# Fitting a helical minibinder to a phage repressor protein

A binder to a mixed surface has to cover oily side chains while giving new partners to the charged and polar groups it pulls away from water. The site considered here poses that problem with hydrophobic strands, adjoining loops and scattered charges. It belongs to a phage repressor protein from Comamonadaceae, a serine peptidase of family S24. Every structure and every binding effect described here is computed rather than measured.

Target sequence: MSIHTLIREKRRLLGLSVQQFADAAGVSRGAVQQWEKPDGTAPKRANQPKVAELLGISVAELVSGDSRMSPGLGIDVRAEIPLISEVHAGNYTAIDNFQPRSGFEMVPVTVPVKRQTFALRVHGDSMVGITGDSFPEGSILVVEPELTAEPGDYVIVLNSKNQTTFKQLVKDGADYYLKPLNTRYPVKPLGSAEIIGVVREFSKRFR

Starting binder, 77 residues: SSDPKLQKFALRQMIEFIQLAHKLEKEGYSEEEFAEIMIKSYKELKKSKEYQKFPEEIKEFFKKLIKELIEEYRKSQ

In silico complex, binder last:
């Protein structure tokens, strides 16, 4: 892939017009047009850091014309993520996430995807709510590990036995609790468990 | 039992490798390029402070994961 094709494709995936990209990069529209022409000019060294930043790639990737994912890429513009396992909405259950395997199902998403964004399938009914949000059995959760959880967020939590659960994070005073949406189930303290991600989106396929 | 923070890091890294493999497949990289990129990414993980803290079982898991992702790509070509 050429640098010119790379710039054009990344800009279009970001939904930016040539003019919007030029404004963000601090250059003329004509400069961007030259960068995107197959026989045009490449961004000057002075512009390369800002162009790379705007496109979410390294300067090395930019100048090589190689858009392969690498360390430091902040946003993956692909619209699919791996469905890696199931999560119980009830009690903590083991995830078999440390067995070597491949061939994960890929599921579509509508939120920005990062390098570590993943999907889980809900098992159990403790996150079935009567009003407001409800996450029935079979729901696909889009989980973002890099987002800091705040009270009210829906979270995936991991304990020291490599077991996970899915709950709403709530705060009472200085203490954090895990709340099921289904009121038949008890609220439990977060304790020493680790929040491994915030749920950003969910979906349910009907057949 | 295990350290939840270390397990969280391991899970995030596994997902990153799976996503990288998927992206390279969709972009049509050759078997050689795919393997080179996956191995380079694995070597970067091995340099991390978190990797040095991994139990040997988890270190072996990542070695096998990279090998399996490369072999599965080769078979699909």
């Amino acid at each position: 892939m050429s640098i010119h094709t790379l710039i054009r494709e990344k800009r279009r995936l970001l939904g930016l017009s040539v003019q919007q990209f030029a404004d963000a990069a601090g250059v003329s529209r004509g400069a961007v047009q030259q960068w995107e022409k197959p026989d045009g000019t490449a961004p000057k060294r002075a512009n390369q850091p800002k162009v790379a930043e705007l496109l979410g790639i390294s300067v090395a990737e930019l100048v090589s014309g190689d858009s392969r994912m690498s360390p430091g890429l902040g946003i993956d513009v692909r619209a699919e993520i791996p469905l890696i396992s199931e999560v119980h909405a009830g009690n903590y259950t083991a995830i078999d996430n440390f067995q070597p395997r491949s061939g994960f199902e890929m599921v579509p998403v509508t939120v920005p995807v990062k390098r570590q964004t993943f999907a889980l399938r809900v098992h159990g009914d403790s996150m079935v709510g009567i009003t407001g949000d409800s996450f029935p059995e079979g729901s696909i959760l889009v989980v973002e590990p890099e987002l800091t959880a705040e009270p009210g967020d829906y979270v995936i939590v991991l304990n020291s036995k490599n077991q996970t659960t899915f709950k709403q994070l709530v705060k009472d005073g200085a203490d954090y609790y895990l709340k099921p949406l289904n009121t038949r189930y008890p609220v439990k303290p977060l304790g020493s468990a680790e929040i491994i991600g915030v749920v950003r989106e969910f979906s349910k396929r009907f057949r | 039992s295990s350290d939840p923070k270390l397990q969280k890091f391991a899970l995030r890294q596994m997902i990153e490798f799976i996503q990288l493999a998927h992206k390279l497949e969709k972009e049509g990289y050759s078997e050689e390029e795919f393997a080179e990129i996956m191995i380079k990414s694995y070597k970067e993980l091995k340099k991390s402070k978190e990797y040095q803290k991994f139990p040997e079982e988890i270190k072996e898991f990542f070695k096998k994961l990279i090998k399996e992702l490369i072999e599965e790509y080769r078979k699909s070509q």

The binder initially meets the target mainly through helix 1, with helix 4 alongside. All mutations are in the binder, and target residues are marked as such. Each design is built on and compared with the baseline, the best design so far.

## Charged side chains around the interface

What does Lys8→Leu + His22→Asp do to helix 1? Predicted affinity is far lower, and the model cannot place the binder reliably. In the baseline, Lys8 forms a salt bridge with target Glu194 and a hydrogen bond to the backbone of target Ile195, while His22 hydrogen-bonds to target Glu80. Leucine cannot make lysine's bonds, and aspartate would bring like charges together. Either change could be responsible.

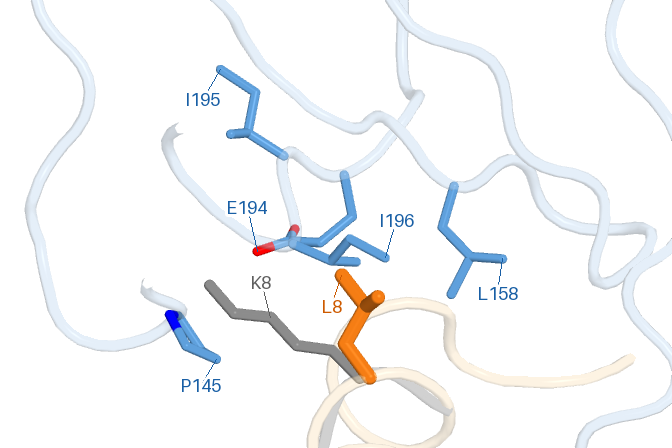
Lys8→Leu, laid onto the earlier pose near target Glu194, Ile195 and Ile196, with the old side chain gray, the new one orange and target residues blue. Only one of the repeated predictions is pictured each time, with dashes for its possible hydrogen bonds; the text counts only contacts that most of the models share.

How does Ser41→Glu + Lys64→Glu fare? By the model, this design is more likely to bind, and it becomes the baseline. Position 41, in helix 2, has no stable contact before or after, and Glu64 rests against target Pro100 as the lysine did. The pose shifts, but the contacts do not explain the gain.

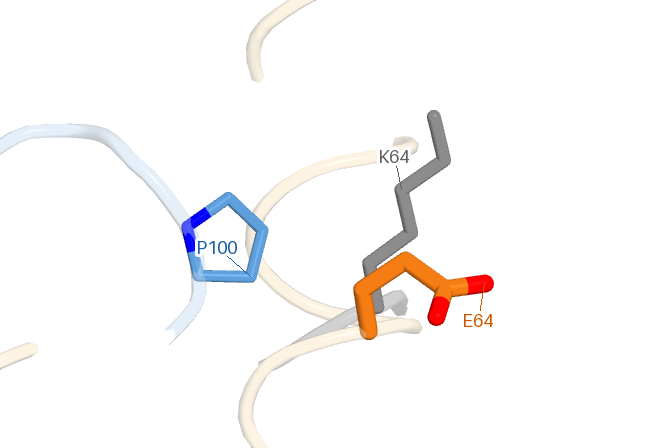
Lys64→Glu beside target Pro100.

What follows from Lys5→Ala + Leu11→Val + Arg12→Glu? The combination is expected to hurt and is dropped. In a shifted pose, position 5 still only grazes target Glu194, and position 11 still meets target Phe98. Glu12 stays against target Gln116 but loses arginine's contact and backbone hydrogen bond with target Pro145, a plausible cost that is not isolated here.

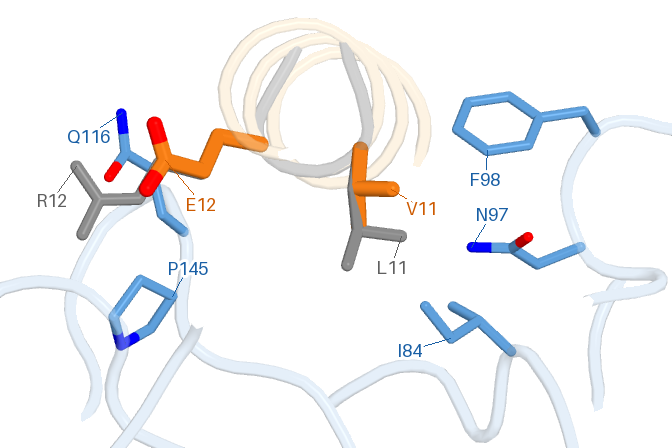
Arg12→Glu and Leu11→Val near target Phe98, Gln116 and Pro145, with the old binder laid onto the new pose.

## The far end of helix 1

Does Lys23→Arg, which keeps the charge, make a difference? Predicted affinity is higher, and Arg23 is carried forward. The baseline's lysine has no persistent partner, whereas arginine hydrogen-bonds to the backbone of target Val63, Ser64 and Gly65. Its broad guanidinium group probably suits this run of carbonyls. Nearby, binder Leu20 gains contact with target Ala60, and binder Glu27 bonds to target Gln48.

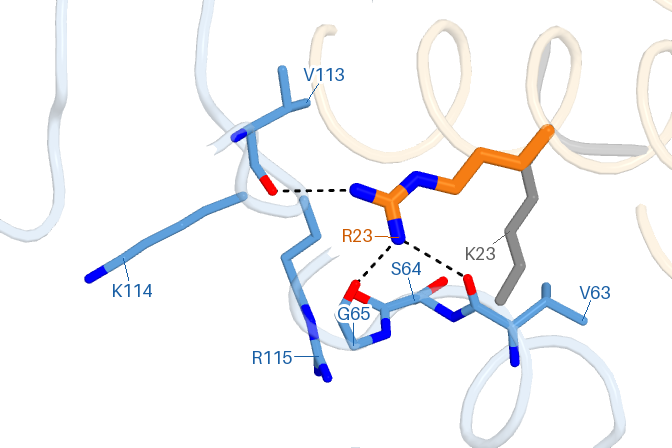
Lys23→Arg near target Val63, Ser64 and Gly65, with the old binder laid onto the new pose.

And Arg23→Leu at the same position? The model makes this design less likely to bind, so arginine stays. Leucine lies against target Val63 and Ser64 but cannot hydrogen-bond to them, suggesting that mere contact is worth less here than polar bonding.

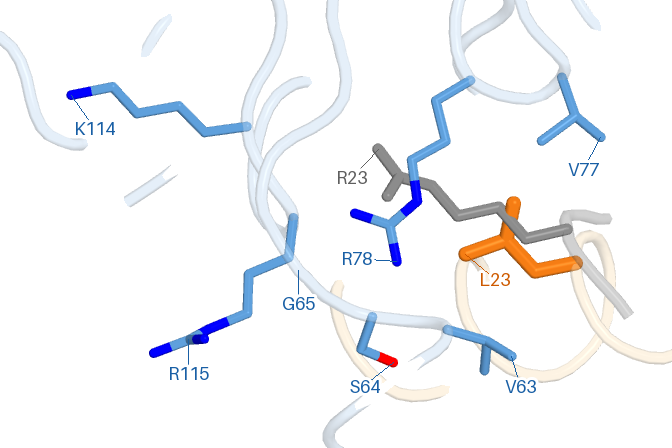
Arg23→Leu beside target Val63, Ser64 and Gly65.

## The middle of helix 1

What comes of Arg12→Leu + Ile18→Leu? The pair is expected to help, and both enter the baseline. Leu12 gives up a hydrogen bond to target Gln116 but still touches it and target Pro145. Leu18 keeps isoleucine's place against target Pro82 and Phe104. Binder Leu11 and Ile58 gain contacts with target Ala89 and Tyr92, respectively. Better nonpolar fit is a reasonable inference, though neither mutation can claim it alone.

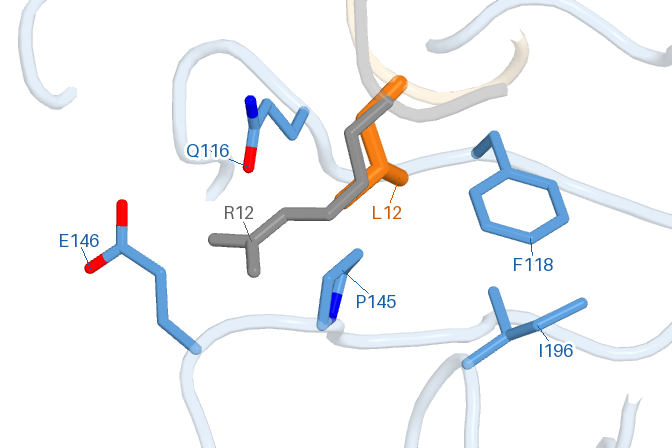
Arg12→Leu near target Gln116, Phe118 and Pro145.

How does the helix respond to Leu12→Ser + Ile15→Pro? This design is far less likely to bind, by the model, and no trustworthy pose emerges. Serine is probably too short to cover target Pro145. Proline replaces a side chain nestled against target Ile84, Gln116 and Phe118, and removes a backbone hydrogen-bond donor from the helix. Their effects cannot be separated.

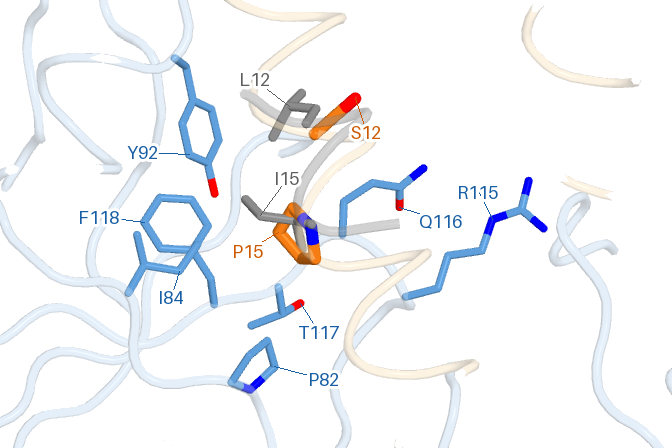
Ile15→Pro and Leu12→Ser near target Ile84, Gln116 and Phe118.

What about Gln7→Met + Ile15→Pro + Gln19→Asn? Predicted affinity falls a long way, again without a dependable pose. In the baseline, Gln7 hydrogen-bonds to target Asn162, and Gln19 to the backbone of target Lys114, Arg115 and Thr117. Asparagine has the same amide as glutamine on a shorter arm and may fail to reach that backbone, although the other mutations could contribute.

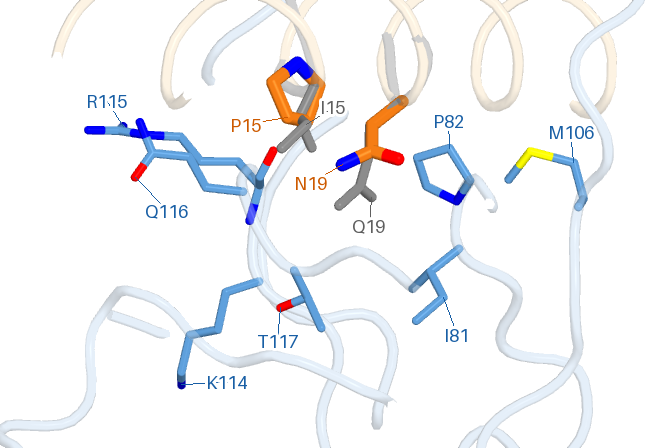
Gln19→Asn and Ile15→Pro, laid onto the earlier pose near target Lys114, Arg115 and Thr117.

Where does Ile15→Pro + Lys43→Glu lead? It is expected to hurt badly, and the baseline stands. Pro15 touches the same target residues as isoleucine, and position 43 stays off the interface. Binder Leu11 loses target Ala89, and binder Glu27 loses its bond to target Gln48, but other contacts form. These exchanges do not readily explain so large a drop.

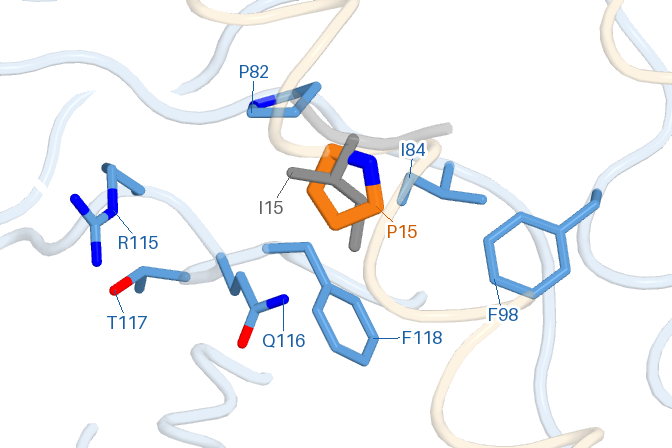
Ile15→Pro against target Ile84, Gln116 and Phe118.

## Helix 4 and the flanks of helix 1

What is the effect of Phe61→Leu in helix 4? Predicted affinity is about the same, and phenylalanine is retained. The ring meets target Phe98, while leucine settles against neighboring target Gln99 and Pro100. This loop apparently accepts either hydrophobic shape.

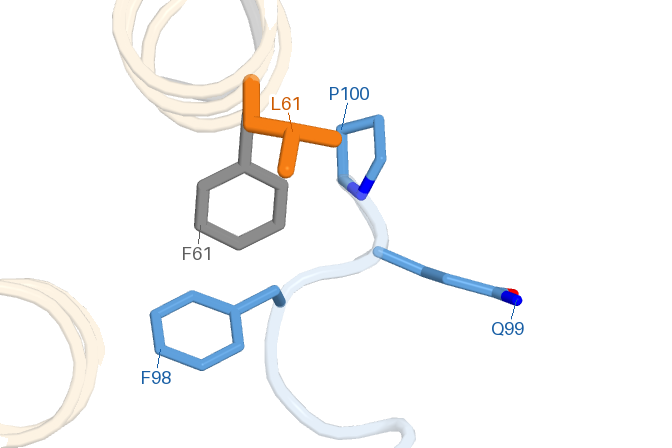
Phe61→Leu beside target Phe98, Gln99 and Pro100.

How does Leu12→Gln + Leu24→Phe compare? The model rates it much less likely to bind. Gln12 gains a hydrogen bond to target Gln116 but lets go of target Pro145, and Phe24 loses leucine's faint contact with target Val63. As the pose shifts, binder Leu11 and Leu20 also lose nonpolar partners. The new bond seems poor compensation for the lost packing.

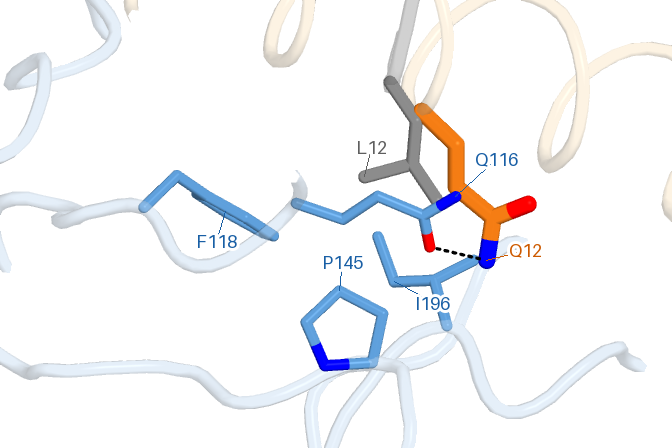
Leu12→Gln near target Gln116 and Pro145.

What happens with Gln7→Lys + Leu11→Trp + Leu18→Met? Predicted affinity is much lower. Lys7 only brushes target Asn162, losing glutamine's hydrogen bond. Trp11 spreads across target Ile84, Ile95, Phe118, Thr164 and Ile196, and Met18 adds target Ile84 to its neighbors. Broader contact need not mean better fit: the bulky indole may crowd the site, though it is not tested alone.

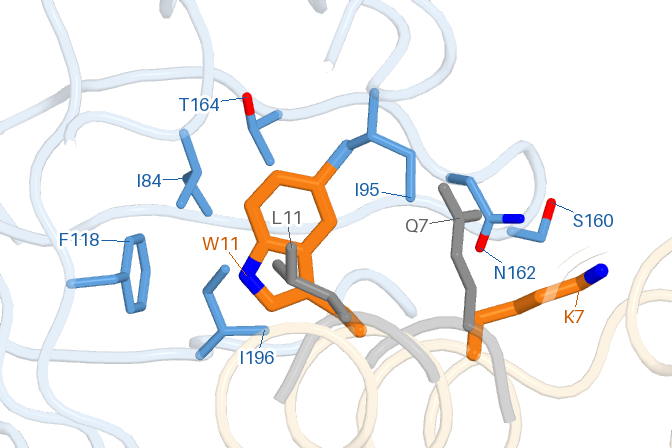
Leu11→Trp and Gln7→Lys near target Ile84, Phe118, Asn162 and Ile196.

Does Gln7→His + Arg23→Asp change the picture? These mutations are expected to hurt and are set aside. His7 preserves the hydrogen bond to target Asn162 but leaves target Tyr92. Asp23 cannot donate arginine's bond to the backbone of target Val63 and finds no lasting partner. The pose also shifts, costing binder Gln19 its bond to target Lys114.

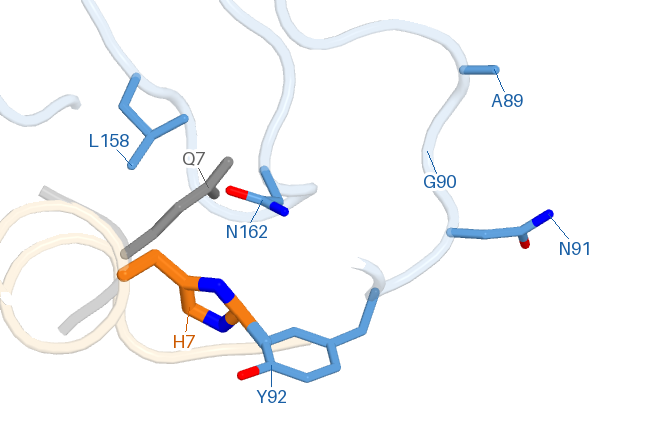
Gln7→His near target Tyr92 and Asn162.

What results from Leu18→Phe + Phe61→Arg? Binding is less likely, by the model. Phe18 keeps target Phe104 but loses target Pro82, while Arg61 only skims the loop around target Phe98. Binder Gln19 also loses its backbone partners at target Lys114 and Arg115, so a larger neighbor at position 18 may be displacing it.

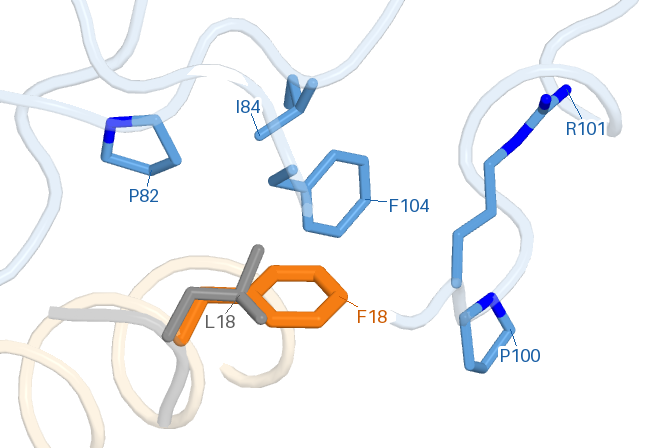
Leu18→Phe near target Pro82 and Phe104.

Does Leu6→Phe matter? It is expected to make little difference and is not kept. Leucine hardly reaches target Tyr92, and phenylalanine has no regular contact, consistent with a position at the margin of the interface.

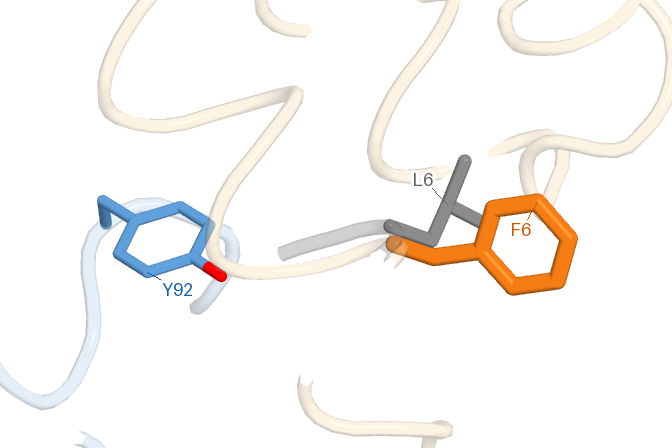
Leu6→Phe near target Tyr92.

How does Gln7→Met + Ile15→Pro + Glu41→Arg turn out? Predicted affinity is higher, and this design becomes the baseline. Met7 touches target Asn162 without a hydrogen bond, and Pro15 keeps isoleucine's neighbors. Arg41 gives up the contacts that glutamate makes in the preceding baseline with target Ser58 and Ala60. In a shifted pose, binder Ala10, Leu11 and Leu12 gain target Phe98, Asn97 and Phe118, respectively, while some other contacts lapse.

This repacking may account for the gain, but no single mutation earns the credit. Proline at 15 evidently depends on context. The much poorer design that also carries Met7 and Pro15 differs only in having Asn19 and Glu41.

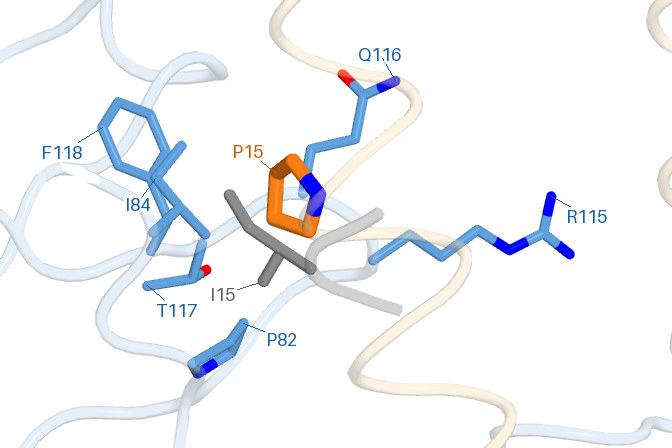
Ile15→Pro among target Ile84, Gln116 and Phe118.

## The whole interface

That last design is the best overall, with a confidently modelled interface and far higher predicted affinity than the start. Its net changes are Gln7→Met + Arg12→Leu + Ile15→Pro + Ile18→Leu + Lys23→Arg + Ser41→Arg + Lys64→Glu.

Final binder: SSDPKLMKFALLQMPEFLQLAHRLEKEGYSEEEFAEIMIKRYKELKKSKEYQKFPEEIKEFFKELIKELIEEYRKSQ

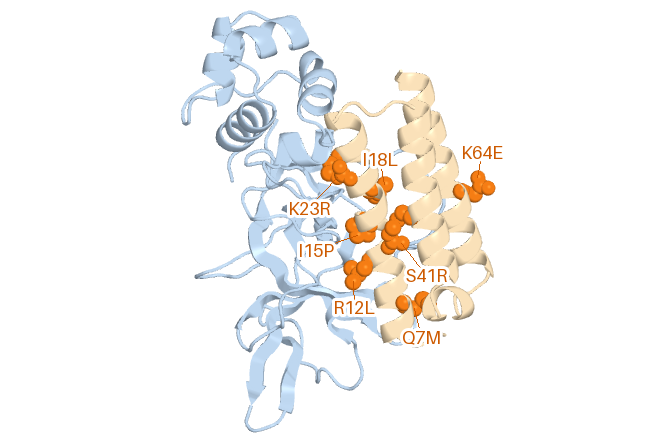
The final complex, with the target pale blue, the binder pale orange and side chains that differ from the start as orange spheres.

The predictions favor a helix 1 with a nonpolar face of moderate bulk. Binder Leu11 meets target Asn97 and Phe98, Leu12 covers target Phe118 and Pro145, and Leu18 fits target Pro82 and Phe104. Between them, Met14 and position 15 cover target Ile84. Isoleucine serves at 15, and proline does so in only one combination tried. In helix 4, position 61 accepts phenylalanine or leucine.

Around that face, the favored designs keep well-matched polar groups: binder Lys8 for target Glu194, Gln19 for the backbone of target Lys114, Arg115 and Thr117, and His22 for target Glu80. Arginine is the preferred residue tried at 23, although its bonds do not persist in the final pose.

The predictions argue against leucine at 23. With less certainty, because these changes came in combinations, they also disfavor serine, glutamine or glutamate at 12, large aromatics at 11 or 18, a shorter amide at 19, loss of the lysine at 8, aspartate at 22 or 23, and arginine at 61.